Researcher: The target is a secreted protein, or possibly one domain of it, and the starting design is an 85-residue minibinder.

Target sequence: MIRPLALVALALPLLAAKSDPFAGLVAQPPVDCISLSNNDGPSVIDGQTILYRRGAGRVWRTGPVGACPSLAPLTTLVVEVYGGQLCRNDRFRVITPGMSIPSAYCRFDRFTPYVKAAK

Starting binder: GTRILQIGNLILRLDKKGNLSAYIPGKKGEPDKQIHPNSPLAPKNPKDRLKYPFILSKFPEPVQKELRKAFKGFSDKEIIDILNQ

Predicted structure:
């Protein structure tokens, strides 16, 4: 009598899965400019990653060109926009709570859209 | 051309005619909320133009509230100094 071998799939639980801003989204080719209309203000994820969210199911990922030492989560950005859209090489300063002087200028790199996969 | 300054969630738009408008994100599923109608930035008084546009008390009260929210922990003078850079 041959017993079927029960494969015990070790399901790795996503126990403390932190919010993944890209979950269920697919990266698209980067672009030079985005509209700020109907977006929340920028969210700083880490020293290299800034998100602009445009409604459900779309995220714009950008970051500084080169180093931006003051860029950190919970900082506030002062963003200067020329020509009606936010574009690569537009400048921003980082405002850190508890510091009296903003950072030197940093500049945005290109913007990578993340969108829901088509069904 | 049009100048845009984004500070946290606050968007300040200054058009070619010197009109200021201000916006914050709307509620879920709604467009941006205009918190200051498109209207001339404070009267072009010659004395005020030396400090124009960024004396905090010259902004409309809803815009002042959002600026202080975005710059929590900063004095009014510090906010203005940052904006005038």
């Amino acid at each position: 009598m041959i017993r079927p071998l029960a494969l015990v799939a070790l399901a790795l639980p996503l126990l403390a899965a932190k919010s993944d801003p890209f979950a269920g989204l697919v990266a698209q080719p980067p672009v030079d400019c985005i509209s700020l209309s109907n977006n929340d203000g920028p969210s700083v994820i880490d020293g290299q990653t800034i998100l602009y969210r445009r409604g459900a199911g779309r995220v714009w990922r950008t970051g500084p060109v080169g180093a931006c030492p003051s860029l950190a989560p919970l900082t506030t950005l002062v963003v200067e926009v020329y020509g009606g859209q936010l574009c690569r090489n537009d400048r921003f300063r980082v405002i850190t709570p508890g510091m009296s002087i903003p950072s030197a200028y940093c500049r945005f790199d290109r913007f990578t859209p993340y969108v829901k996969a088509a069904k | 051309g049009t100048r845009i300054l984004q500070i946290g969630n606050l968007i300040l738009r200054l058009d070619k005619k010197g009109n200021l408008s201000a916006y914050i994100p709307g509620k879920k599923g709604e467009p941006d909320k205009q918190i200051h109608p498109n209207s001339p930035l404070a009267p072009k008084n010659p004395k005020d133009r030396l400090k124009y546009p960024f004396i905090l008390s010259k902004f409309p009260e809803p815009v002042q509230k959002e600026l202080r929210k975005a710059f929590k922990g900063f004095s009014d003078k510090e906010i203005i100094d940052i904006l005038n850079q």

Where do the two meet?

Modeller: The site spans several target strands and nearby loops. The binder's first strand pairs with the backbone of target V79 and V81. Target L36, V78, I95 and P102 offer nonpolar surface, while target Y52 and R93 offer hydrogen bonds. Every structure and outcome here is a prediction, and none rests on a binding measurement.

Researcher: In that first strand, binder Q6 lies against target L36, hydrogen bonds to target Y52 and pairs its backbone with target V79. What does Q6→I do?

Modeller: It is predicted to impair binding. The variant has no reliable pose, so its contacts are unknown, though isoleucine's side chain cannot replace glutamine's hydrogen bond.

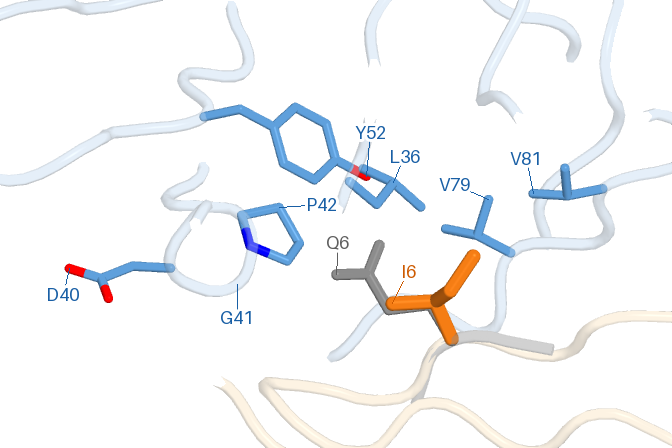
Q6→I, with the old side chain gray, the new one orange, and target residues including L36, Y52 and V79 blue. Dashes in these pictures mark polar contacts in a single prediction; the discussion ignores those that don't recur across predictions.

Researcher: And an aromatic ring in the same place, Q6→F?

Modeller: Predicted binding is greatly reduced, again without a dependable pose. The ring lacks glutamine's amide and may also be too bulky here.

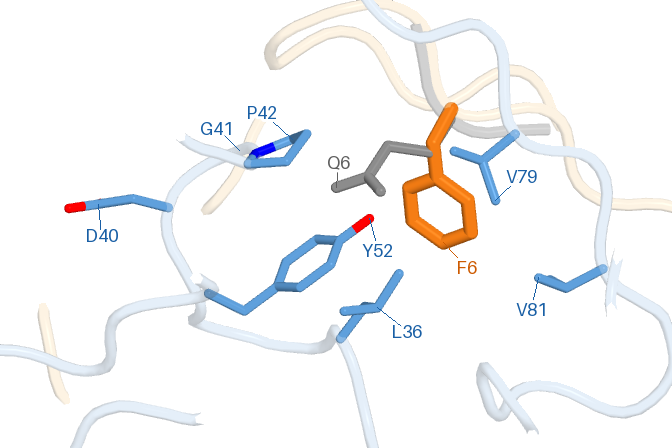
Q6→F with target L36, Y52, V79 and their neighbours.

Researcher: Binder F71, in a loop, rests on target V78 and I95. How does F71→V fare?

Modeller: This variant is expected to be a much weaker binder, and it cannot be placed with confidence. Valine is probably too short to cover that nonpolar patch.

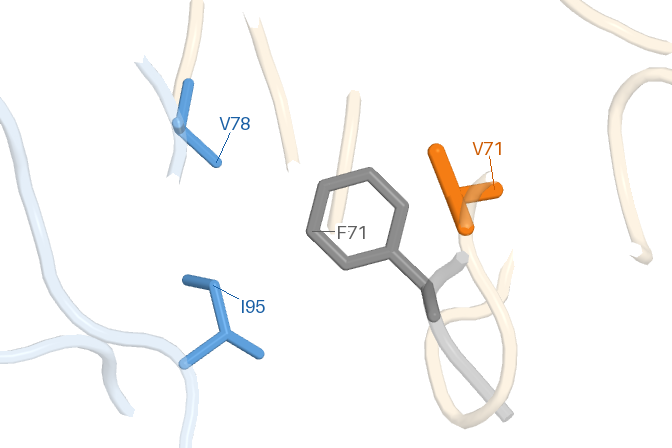
F71→V laid onto the earlier design's pose, with target V78 and I95.

Researcher: What about Q6→M, putting a flexible chain where glutamine meets target L36 and Y52?

Modeller: It is less likely to bind, by the model. Methionine keeps the backbone pairing and touches target L36 and V81, but the bond to target Y52 is gone. Elsewhere, binder Q85 gains a hydrogen bond to target R93, and binder D32 loses its backbone bond to target N38. The added packing apparently cannot make up for the amide.

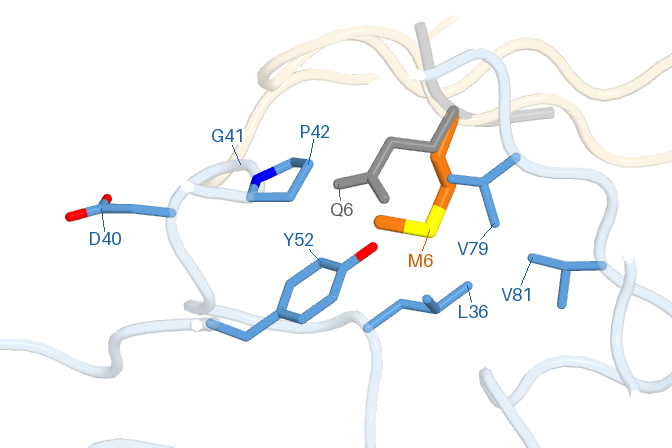
Q6→M among target residues including L36, Y52 and V81.

Researcher: Binder D32, in the fourth strand, contacts target S37 and hydrogen bonds with target N38. What if D32→R reverses its charge?

Modeller: Predicted binding is essentially unchanged, so the starting design remains the incumbent. Arginine bonds instead to the backbone of target L36 and N39, and binder Q85 bonds to target R93. The trade seems about even.

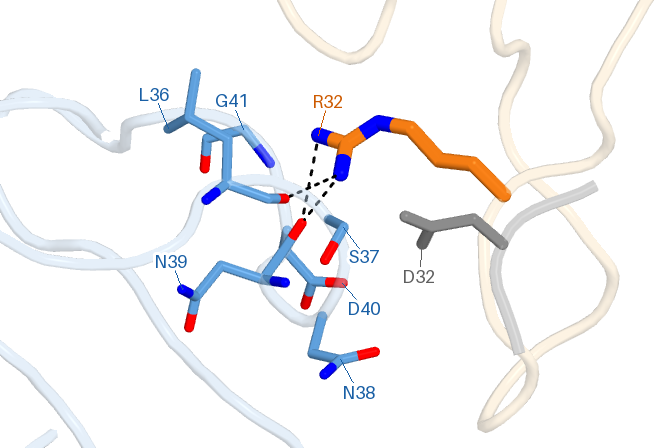
D32→R beside the target stretch from L36 to G41.

Researcher: Suppose the binder ring over target V78 and I95 gains a hydroxyl, through F71→Y?

Modeller: That substitution is predicted to be damaging. Tyrosine touches the same residues, while binder Q85 gains its bond to target R93 and binder D32 loses its backbone bond to target N38. The contacts give no clear cause, but a hydroxyl may be costly against a nonpolar surface.

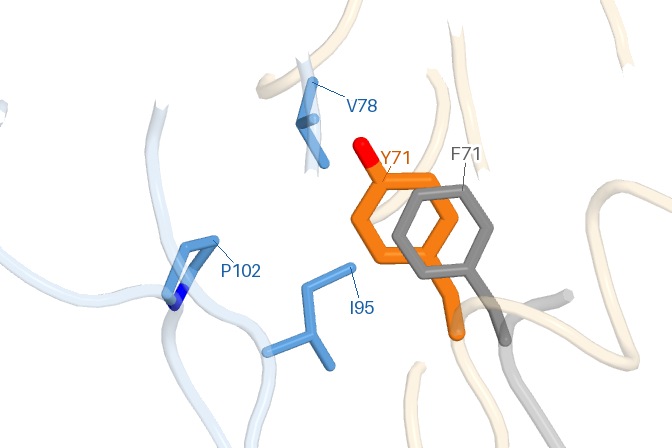
F71→Y with target V78, I95 and P102.

Researcher: In the second helix, binder I82 sits against target I95 and P102, its backbone bonded to target R93. What happens with I82→Y?

Modeller: It is predicted to be tolerated, without a gain, and is not kept. Tyrosine lies against target V78, R93 and P102, which may offset losing the backbone bond and the contact with target I95.

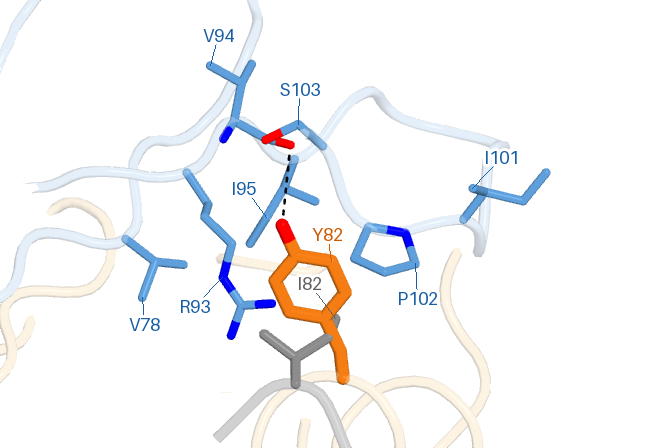
I82→Y with target residues including V78, R93, I95 and P102.

Researcher: Binder I11, in the second strand, leans on target L36. What is the effect of I11→E?

Modeller: Predicted binding is reduced. Glutamate only grazes target L36, and a charged group is probably a poor partner for leucine. New contacts from binder E78 to target S100 and binder Q85 to target R93 do not appear to compensate.

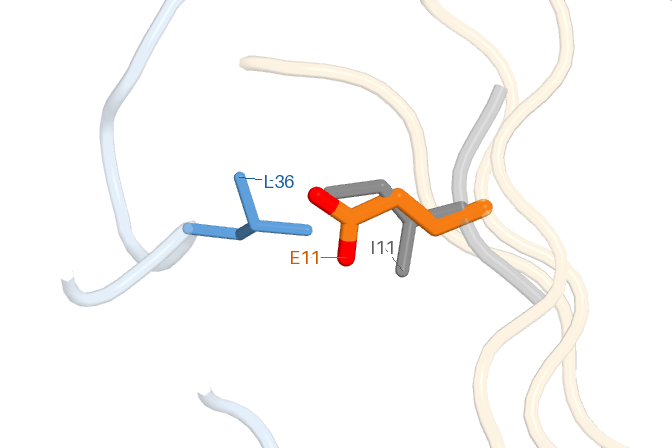
I11→E with target L36.

Researcher: Back in the first strand, binder I7 touches target V78. How about I7→F?

Modeller: The variant is expected to be a weaker binder. Phenylalanine still reaches target V78, but binder L5 no longer does, suggesting that the larger ring disturbs its neighbour's fit.

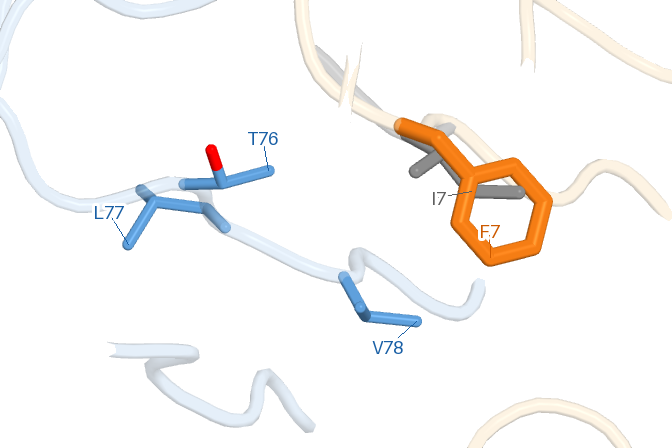
I7→F alongside target T76, L77 and V78.

Researcher: Binder P31 is a loop residue that just brushes target N38. Does P31→L matter?

Modeller: Predicted binding stays about the same, and proline is retained. Leucine finds no lasting partner. Binder D32 loses its bonds to target N38 and binder I4 leaves target G84, while binder Q85 bonds to target R93. Those lost contacts may therefore contribute little.

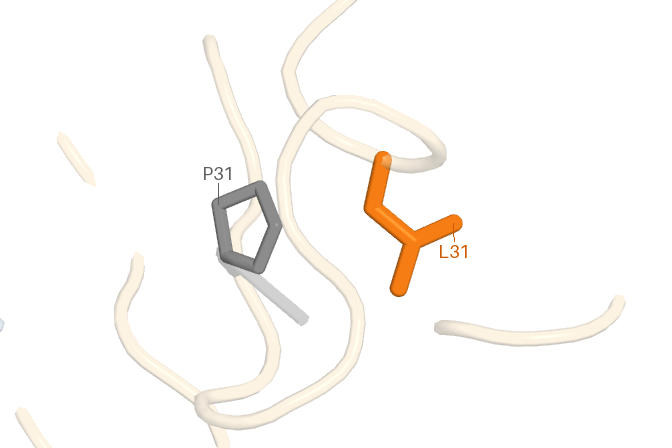
P31→L, with the old binder laid onto the new pose and no target residue near enough to draw.

Researcher: What does Q6→V do in place of the glutamine that meets target L36 and Y52?

Modeller: It is predicted to impair binding. Valine keeps only the backbone pairing with target V79, and binder D32 loses its bonds to target N38. Isoleucine, phenylalanine, methionine and valine all lack the amide, which points to glutamine's bond with target Y52 as valuable.

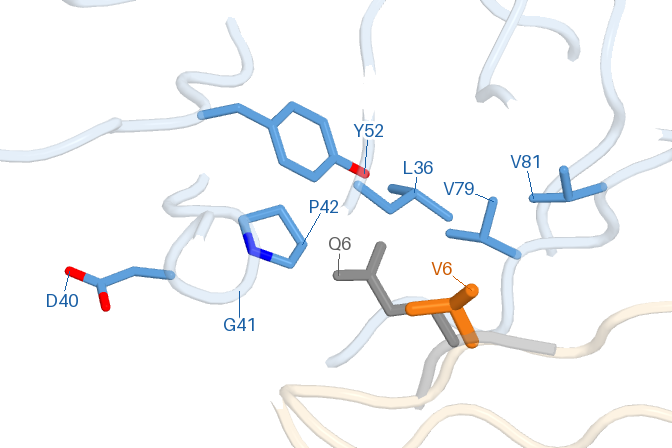
Q6→V with target L36, Y52, V79 and surrounding residues.

Researcher: The binder's terminal Q85 only skims target R93 and Y105 in the incumbent. What about Q85→I?

Modeller: The variant is about as likely to bind, by the model, and is not adopted. Isoleucine settles against target R93, and binder E78 meets target S100, apparently for little net benefit.

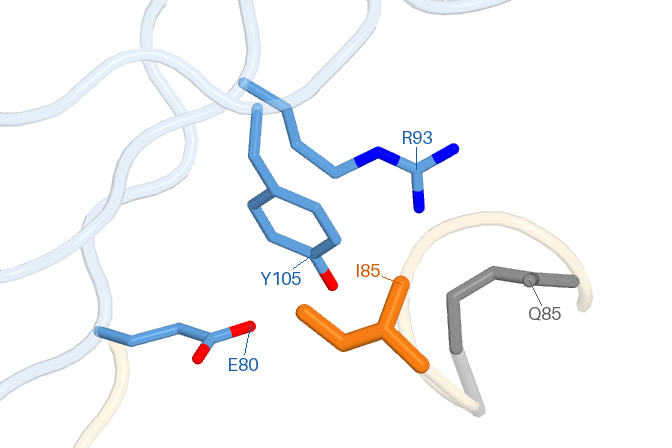
Q85→I with target E80, R93 and Y105.

Researcher: The binder has its own Y52, in a loop with no persistent target contact. What comes of Y52→F?

Modeller: It is predicted to improve binding, and this variant becomes the incumbent. Phenylalanine makes no stable target contact either, and binder I4 loses its contact with target G84, so the interface does not explain the gain. An effect on the binder's own fold is possible.

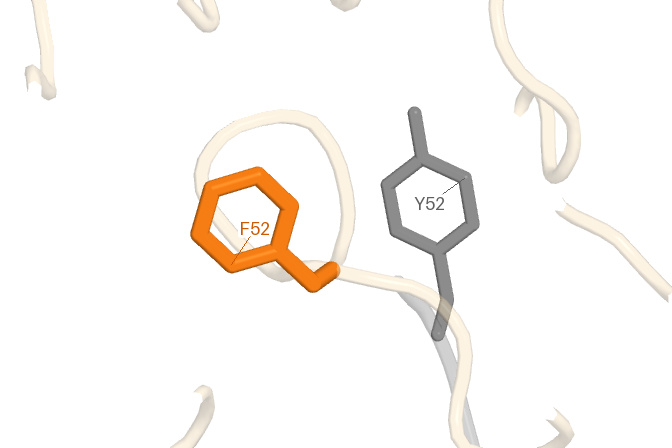
Binder Y52→F, with the old binder laid onto the new pose and no target residue within drawing range.

Researcher: In this incumbent, binder L5 in the first strand lies against target E80. What does L5→A do?

Modeller: Predicted binding is sharply reduced, and no trustworthy pose emerges. Leucine's bulk may support the paired strands in a way that a methyl group cannot.

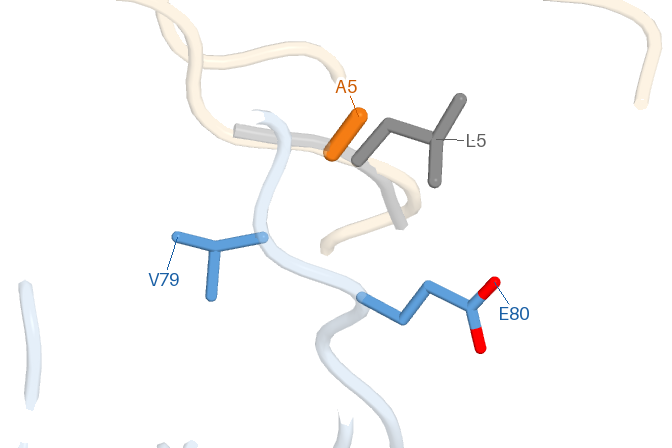
L5→A with target V79 and E80.

Researcher: Next door, binder I4 touches target V81 and pairs with its backbone. And I4→K?

Modeller: That is predicted to be tolerated, with no advantage, so isoleucine stays. Lysine preserves both interactions, although binder P25 loses touch with target D40. Its long hydrocarbon stem can probably stand in for isoleucine.

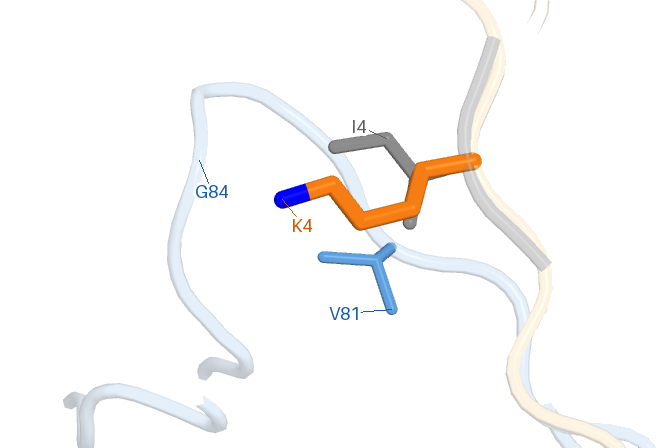
I4→K with target V81 and G84.

Researcher: Binder D32 forms a salt bridge with target R54 in the current incumbent. How does D32→M fare?

Modeller: It is expected to be a stronger binder and becomes the incumbent, carrying Y52→F too. Methionine gives up the salt bridge and only lightly touches target S37 and R54, so the contacts leave the gain unexplained. Perhaps an uncharged residue is easier to accommodate here than aspartate or arginine.

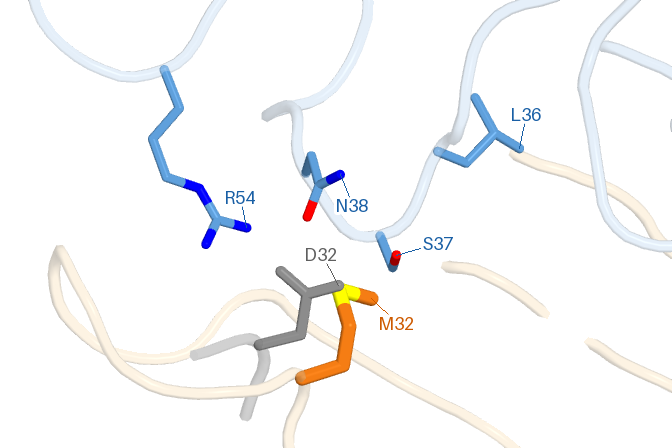
D32→M with target L36, S37, N38 and R54.

Researcher: Binder K77, in the second helix, has no regular contact with the target. What about K77→E?

Modeller: The substitution is predicted to be damaging. Glutamate has no steady target partner either, so no direct contact accounts for this. Reversing the charge might affect the helix or longer-range electrostatics.

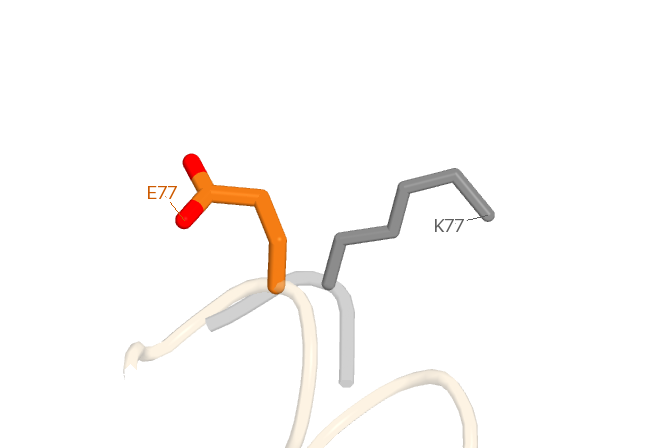
K77→E, with no target residue close enough to show.

Researcher: Binder Q85 now hydrogen bonds to target R93. What happens with Q85→V?

Modeller: Predicted binding is reduced. Valine loses that bond and scarcely reaches target R93 and P102. It may be too short to offer the packing that isoleucine does, though isoleucine's comparison is with a design lacking the bond.

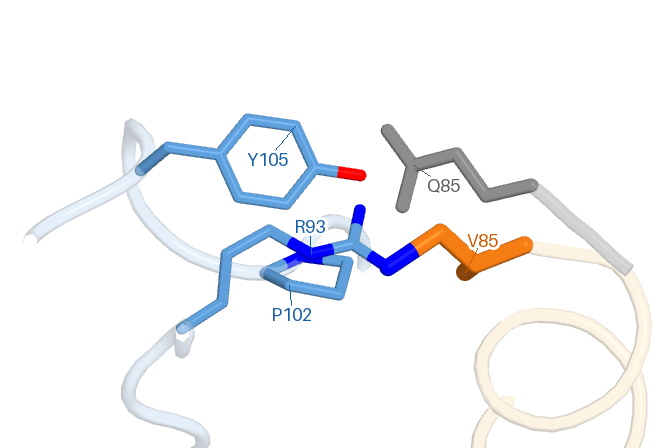
Q85→V with target R93, P102 and Y105.

Researcher: Binder G8, in the loop after the first strand, has glancing contact with target G41, P42 and L77. What does G8→V do?

Modeller: It is predicted to be advantageous and is carried forward. Valine brushes the same residues plus target T76, while binder F74 loses contact with target M99 and binder I82 with target P102. These changes offer no clear explanation, although valine may stiffen the loop or fill a little space.

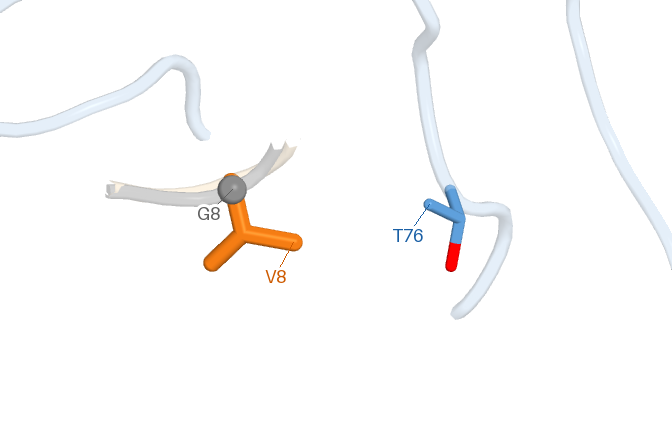
G8→V with target T76.

Researcher: Which design is best overall?

Modeller: The one combining G8→V, D32→M and Y52→F. Its predicted binding is greatly improved over the start, and its interface is modelled with confidence.

Final binder: GTRILQIVNLILRLDKKGNLSAYIPGKKGEPMKQIHPNSPLAPKNPKDRLKFPFILSKFPEPVQKELRKAFKGFSDKEIIDILNQ

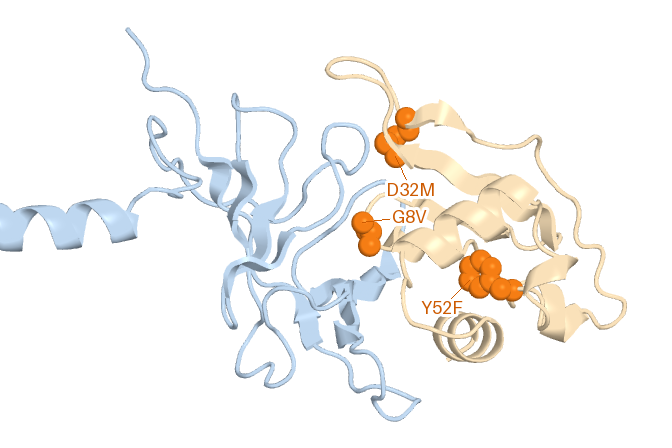
The whole final complex, with the target pale blue, the binder pale orange and side chains that differ from the start as orange spheres.

Researcher: So what does this target want from a binder?

Modeller: The predictions favor a first strand paired with target V79 and V81, with glutamine at binder position 6 to bond to target Y52. Around it they favor nonpolar side chains of fitting size: binder L5, I7 and F71 against target V78, and binder I11 against target L36. In the final design, binder F74 and I82 cover target I95, binder N9 bonds to the backbone of target G41, and binder Q85 bonds to target R93 and S103.

Beyond that core, they favor valine at binder position 8, methionine at 32 and phenylalanine at 52, for reasons the contacts leave open. The binder also tolerates lysine at 4, leucine at 31 and tyrosine at 82. The binder changes they disfavor are making Q6 nonpolar, shrinking L5 or F71, adding a hydroxyl to F71, enlarging I7 to phenylalanine, placing glutamate at 11 or 77, and trading a hydrogen-bonded Q85 for valine.